Client: The target is the crossover junction endodeoxyribonuclease RusA from Pseudomonadota.

Target sequence: MKNGSLKAVFKDYLNTEHGAGKTKMKQNKIILPYPNPVLMPNRKHGRHWASVQQAKVKARQEAFLLSGSLNYTGGGLKITFYTPDARKRDLDNLLAAMKPALDGMAKAIGVDDAQFRPLLIDKVKAESRKDARVEIELMGQPENE

Starting minibinder: NELLDLLKEAVIELRKEGISDKDILQIIRRFLSMLLIQGKIKDPQELFNVYERVVEFMEEQEQ

In silico complex, binder last:
Amino acid sequence: MKNGSLKAVFKDYLNTEHGAGKTKMKQNKIILPYPNPVLMPNRKHGRHWASVQQAKVKARQEAFLLSGSLNYTGGGLKITFYTPDARKRDLDNLLAAMKPALDGMAKAIGVDDAQFRPLLIDKVKAESRKDARVEIELMGQPENE
Amino acid sequence: NELLDLLKEAVIELRKEGISDKDILQIIRRFLSMLLIQGKIKDPQELFNVYERVVEFMEEQEQ
């Protein structure tokens, strides 16, 4: 059975990517996990403080790592929630749940998250529960025309 | 920590090739994100801690 070691995985990564020059194309879109439900606004937050904090840290760290490919040059974000089912979900609650992830993304890019403007937010029912996710796409600078 | 030692070694080699620290860190973040996406390491906190240790290592070498 063929086995990979961490060193072999890293060498393959470098070879296939030619070091820092992976695809040579700039990335304008990332995929993040669908927000943990515990991050949605609700009335029980005080009783679950530790689990909420753990979820925030996890979301921030995931977004920080996953944003490593983004080439942000300013402008807004298109945020599309692929929801796991047909239940009604308010977009403002979904956006609020994304705050830790947006903070992590901003840190990875090296900007203040206040620079992400405008925000276009939408939701789409995912094809299956396993496909639930958030897609963030860079819009570029706002249209002045 | 095998991942940390690997990445420290990579920093040294990439600097010898003339790659800037900024670009080296981007290479490292992309690799760590790949490990997370492929499920080879499940805990993002572990990966983030390794990243911070790599940053510390790079800052120490500048002094």

Consultant: All structures and binding outcomes here are computed predictions, not measurements.

Client: The first step is R29V, F31M, L47K and Y51F. Binder R29 and Y51 rest on target F64, F31 meets target V9, F10 and Y13, and L47 grazes target L65. How does predicted affinity compare with the start?

Consultant: It falls short. The variant cannot be placed reliably, so contacts cannot explain the loss.

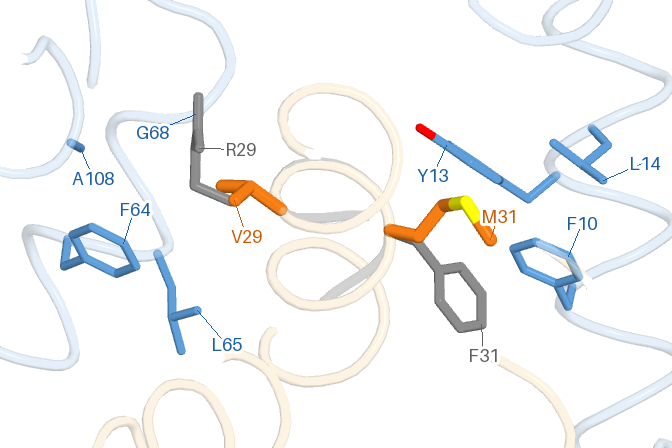
F31M and R29V overlaid on the earlier pose, old side chains gray and new ones orange, with target residues including F10, Y13 and F64 in blue. Only one of the repeated predictions is pictured each time, with dashes for its possible hydrogen bonds; the description keeps to bonds found in a majority of the models.

Client: Next come L6I, K40Y and F48Y. Binder L6 touches target L6, K7 and F10, loop residue K40 brushes target V9, and F48 meets target Q61 and F64. Is predicted binding worse?

Consultant: No, it is better, and this becomes the current lead. I6 and Y48 keep their partners, while Y40 settles against target V9. That added nonpolar contact may help, though no mutation is tested alone.

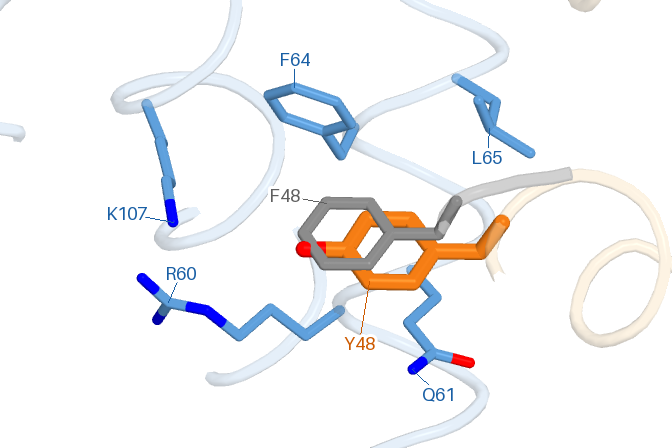
F48Y beside target Q61, F64 and K107.

Client: Binder R30 touches target Y13 and forms a salt bridge with target E17, F31 also meets Y13, L35 grazes target L6 and V9, and Y48 meets target Q61 and F64. Is modelled binding gained or reduced with R30N, F31L, L35W and Y48M?

Consultant: Reduced. N30 loses the salt bridge, and L31 loses target V9 and a backbone hydrogen bond to target Y13. These losses may outweigh new contacts with target L65.

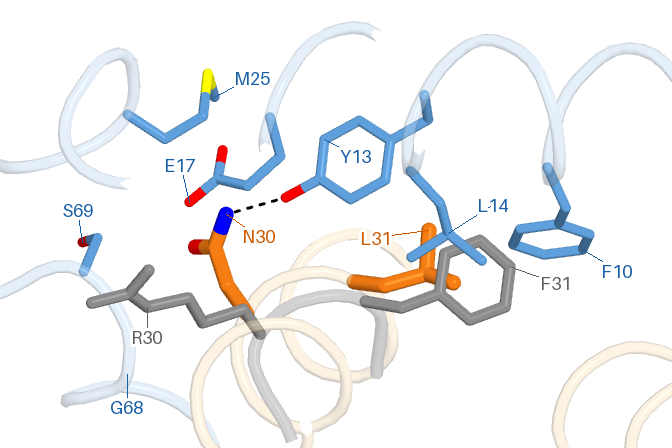
R30N and F31L near target F10, Y13 and E17.

Client: Would you expect S33D with Y48F to help? Binder S33, in helix 2, skims target L66 and L65, and Y48 lies against target Q61 and F64.

Consultant: No, it should greatly hinder engagement, and no reliable pose emerges. The starting design accommodates F48, so I suspect the aspartate, a charge beside two leucines.

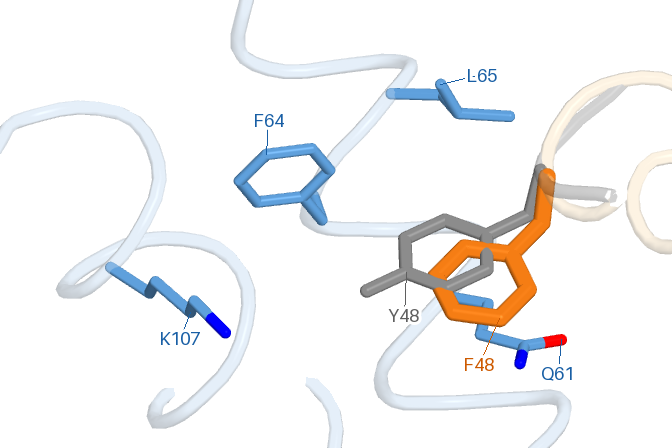
Y48F overlaid on the earlier pose, near target Q61, F64 and K107.

Client: Binder A10 touches target F10, S33 skims target L65 and L66, and Y40 covers target V9. What's the predicted outcome of A10V, S33K and Y40M?

Consultant: A reduction in binding, with the pose uncertain. A charge at position 33 is again a plausible cause, but the other mutations may contribute.

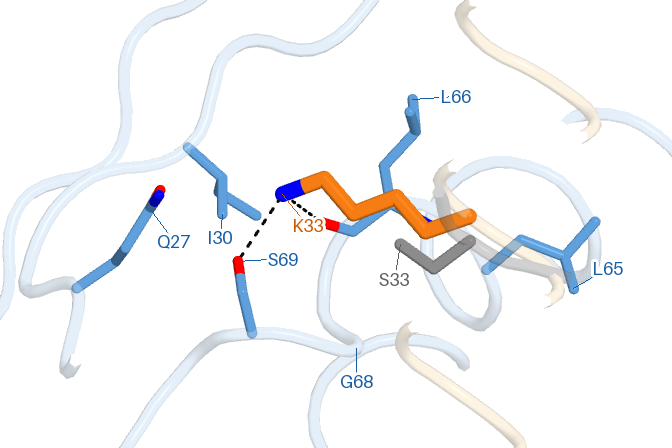
S33K near target L65, L66 and S69.

Client: S33G alone removes the side chain beside those target leucines. How does its predicted affinity compare?

Consultant: It outperforms the current lead and replaces it. G33 still only skims them, but binder L32 gains contact with target L65, and Q26 hydrogen-bonds to the target G68 backbone. Glycine may let the helix sit closer.

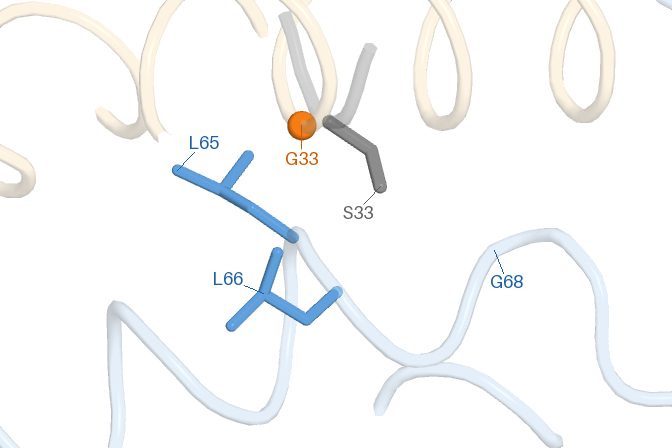
S33G beside target L65, L66 and G68.

Client: Binder R30 lies against target Y13, G68 and S69, and F31 against target V9, F10 and Y13. Is R30M with F31M predicted to bind worse?

Consultant: No, it is about equivalent, and the current lead stays. M30 keeps those partners and M31 keeps target F10 and Y13, although contacts with target V9 and backbone hydrogen bonds to Y13 disappear. Flexible, nonpolar methionine seems an adequate substitute.

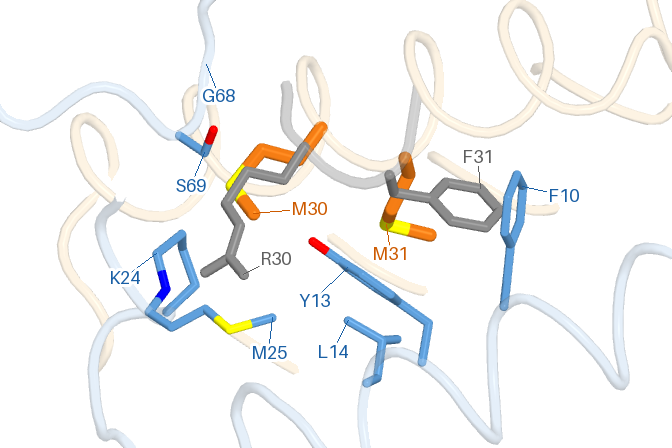
R30M and F31M near target F10, Y13 and G68.

Client: Binder I27 touches target Y13 and makes a backbone hydrogen bond to it, while L47 in helix 3 rests on target L65. Is computed binding gained or reduced with I27H and L47F?

Consultant: Sharply reduced. The rings may fit poorly where aliphatic chains sat, but without a dependable pose that is a guess.

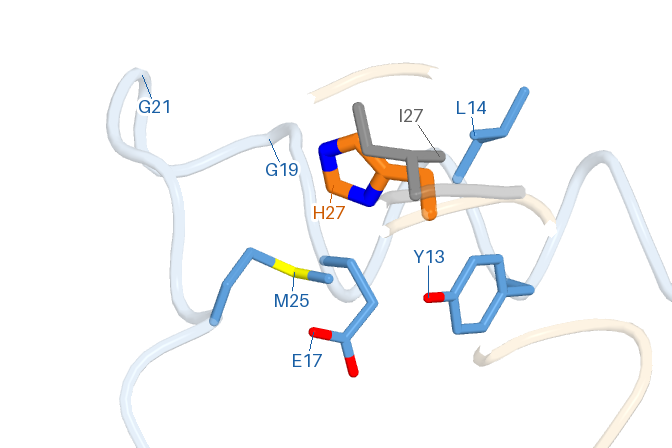
I27H near target Y13, L14 and E17.

Client: Would you expect L14F with R29I to help? Binder L14, in helix 1, has no consistent partner, and R29 touches target F64.

Consultant: Yes, it should help, and both carry forward. F14 reaches target L14, while I29 covers target F64, L65 and G68. Binder Q26 moves its hydrogen bond to the target A108 backbone. Both mutations plausibly bury more nonpolar surface.

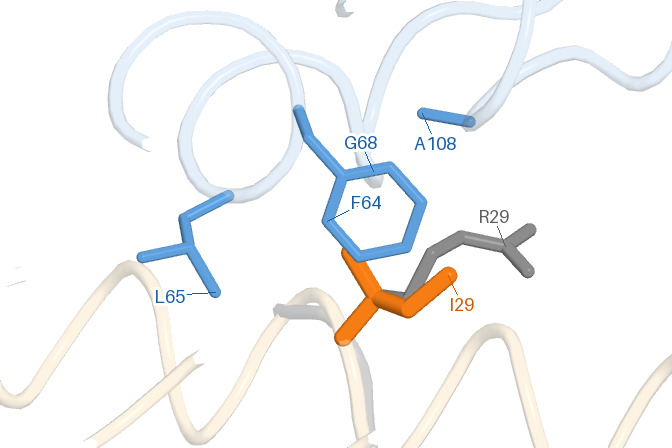
R29I among target F64, L65, G68 and A108.

Client: What's the modelled outcome of I29F, replacing that isoleucine against target F64, L65 and G68?

Consultant: A large reduction in binding. F29 reaches target A108 but loses L65, and binder Q26 loses its bond to A108. The ring is probably too bulky for this spot.

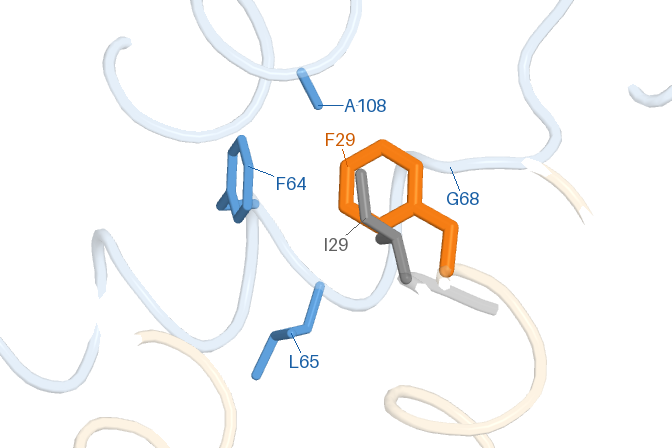
I29F among target F64, L65, G68 and A108.

Client: Now I6W, I29R, G33L and Y48E. Binder I6 meets target L6, K7 and F10, I29 and G33 lie by target L65, and Y48 touches target Q61 and F64 and now hydrogen-bonds to target K107. How does predicted affinity compare?

Consultant: It falls far short of the current lead, with no trustworthy pose. Crowding at position 33 and charges beside target F64 are both possible causes.

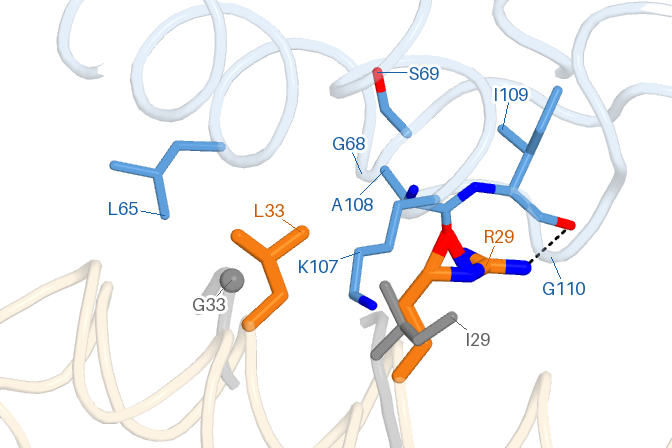
I29R and G33L near target L65, G68 and A108.

Client: Binder I27 contacts target Y13 and H18, M34 touches target Y13, and Y48 and Y51 share target F64. Is predicted binding worse with I27R, M34I, Y48S and Y51R?

Consultant: Yes, much worse. The binder shifts: S48 and R51 contact target L65 instead of F64, and I29 also leaves F64. Removing both aromatic rings probably unseats helix 3.

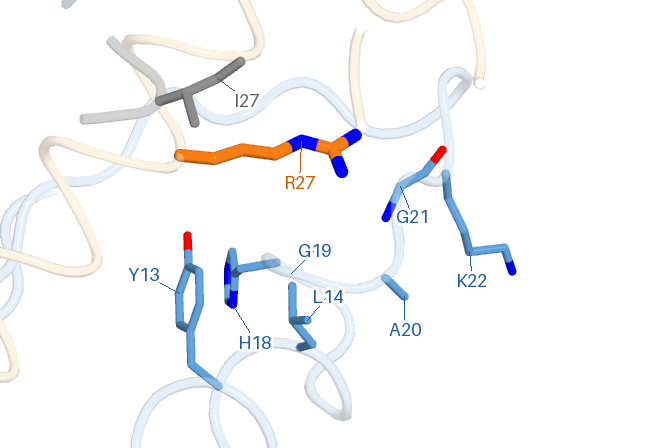
I27R near target Y13, H18 and G21.

Client: Binder D23, in helix 2, has no regular target contact. Is predicted binding gained or reduced with D23N?

Consultant: Neither; it's essentially unchanged, so D23 stays. N23 finds no partner either, suggesting this charge matters little.

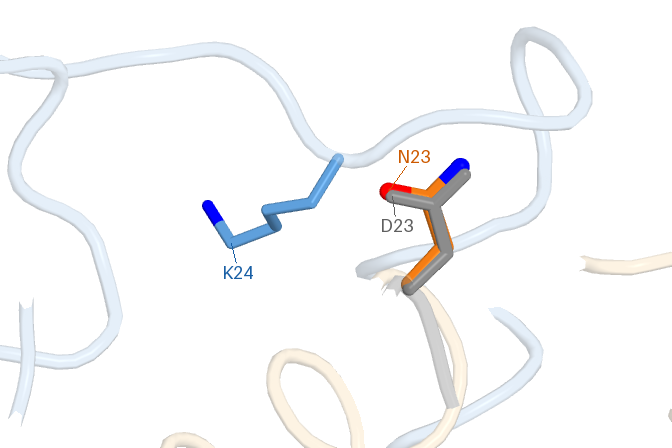
D23N with target K24.

Client: Binder L3 grazes target L6, and F14 touches target L14. Would you expect L3F with F14W to help?

Consultant: No, predicted engagement seems unaffected, and the current lead stands. F3 sits more fully on target L6 and W14 keeps its partner. Binder I6 loses target L6, however, which may cancel any gain.

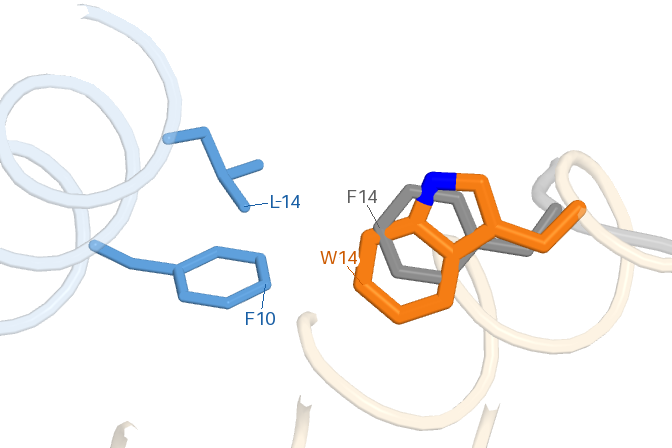
F14W beside target F10 and L14.

Client: Binder I27 contacts target Y13 and H18. R30 lies on target Y13, G68 and S69, pairing with target E17 but close to the positive target K24. What's the predicted outcome of I27R with R30I?

Consultant: An improvement, giving a new current lead. R27 keeps the backbone hydrogen bond to target Y13, and I30 keeps the packing without the charge. Relief from repulsion may offset the lost salt bridge, though the methionine pair earlier brings no gain, and neither mutation here is isolated.

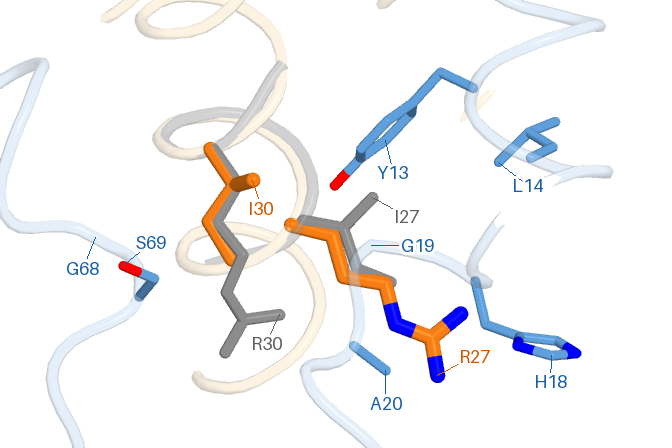
R30I and I27R near target Y13, H18, G68 and S69.

Client: Next are F14W, Q26R, I37K and Q45T. Binder F14 touches target L14, Q26 bonds to the target G68 backbone, I37 meets target L66, and Q45 contacts target Q61. How does predicted affinity compare?

Consultant: It outperforms the current lead, and all four are kept. R26 hydrogen-bonds to the backbone of target G68, L70, A108 and I109. W14 adds target F10, K37 retains target L66, and T45 bonds to target Q61. Arginine's reach and multiple donors suit backbone carbonyls, making it a likely but unproven contributor.

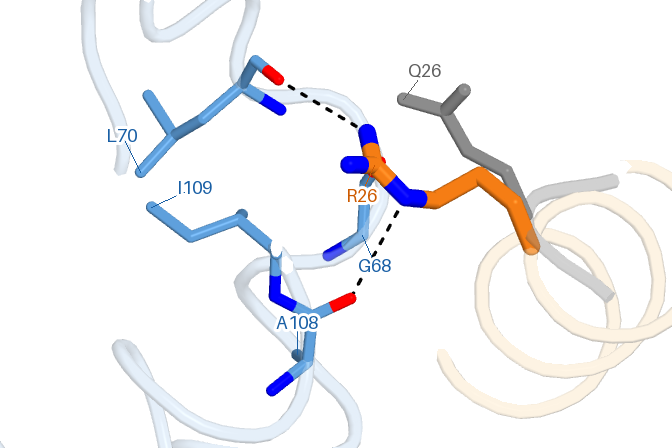
Q26R among target G68, L70, A108 and I109.

Client: Binder E2 touches target N3 and L6, M34 meets target Y13, and T45 bonds to target Q61. Is modelled binding worse with E2T, M34F and T45Y?

Consultant: No, it is roughly equivalent, and none is kept. F34 holds target Y13, while T2 only brushes target N3 and Y45 target Q61. The thinner contacts don't explain the even result.

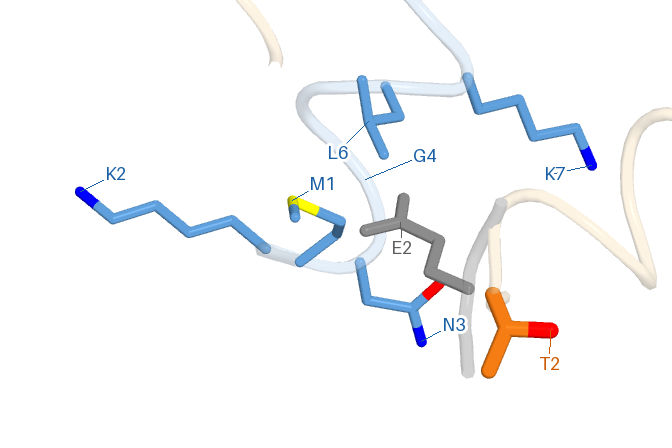
E2T near target N3 and L6.

Client: Binder R26 makes those backbone bonds, L36 rests on target L65 and L66, and Y40 covers target V9. Is predicted binding gained or reduced with R26Y, L36P and Y40S?

Consultant: Greatly reduced. Y26 loses the hydrogen bonds, and P36 and S40 make no lasting contact. Proline may also distort helix 2.

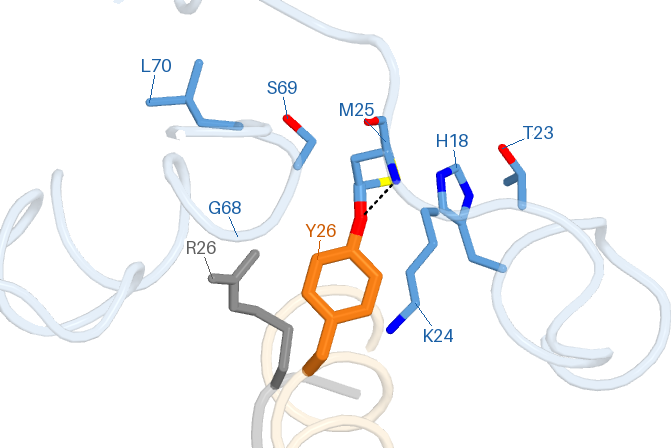
R26Y near target H18, K24, M25 and G68.

Client: Binder I41 in the loop and E46 in helix 3 have no stable target partners. Would you expect I41V with E46V to help?

Consultant: No, modelled engagement seems unaffected, so the current lead stays. Neither valine gains a partner, probably because both lie outside the interface.

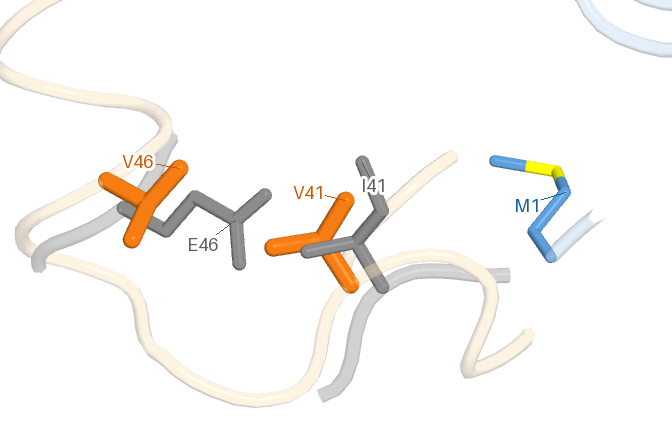
I41V and E46V with target M1.

Client: Which design is best overall?

Consultant: The one carrying L6I, L14W, Q26R, I27R, R29I, R30I, S33G, I37K, K40Y, Q45T and F48Y. It is predicted to bind far better than the start, with a confidently modelled interface.

Final sequence: NELLDILKEAVIEWRKEGISDKDILRRIIIFLGMLLKQGYIKDPTELYNVYERVVEFMEEQEQ

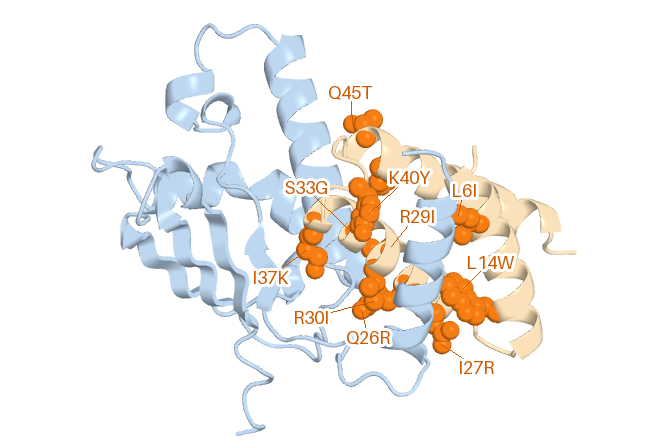
The final complex, with the target pale blue, the binder pale orange and side chains that differ from the start as orange spheres.

Client: What does this target want from a binder?

Consultant: The predictions favor a largely nonpolar face covering two patches. Binder I6, A10, W14, I30, F31, M34, L35 and Y40 supply aliphatic and aromatic side chains to target L6, V9, F10, Y13 and L14. Binder I29, L32, L36, L47, Y48 and Y51 cover target F64, L65 and L66. Around these, the favored design has arginine at 26 bonding to the target backbone, and Y48 bonding to target K107.

The clearest evidence, from single mutations, favors glycine over serine at binder position 33 and isoleucine over phenylalanine at 29. Grouped mutations argue more tentatively against charge or bulk at 33, losing the rings at 48 and 51, and proline at 36. The changes tried at 23, 41 and 46 make little predicted difference.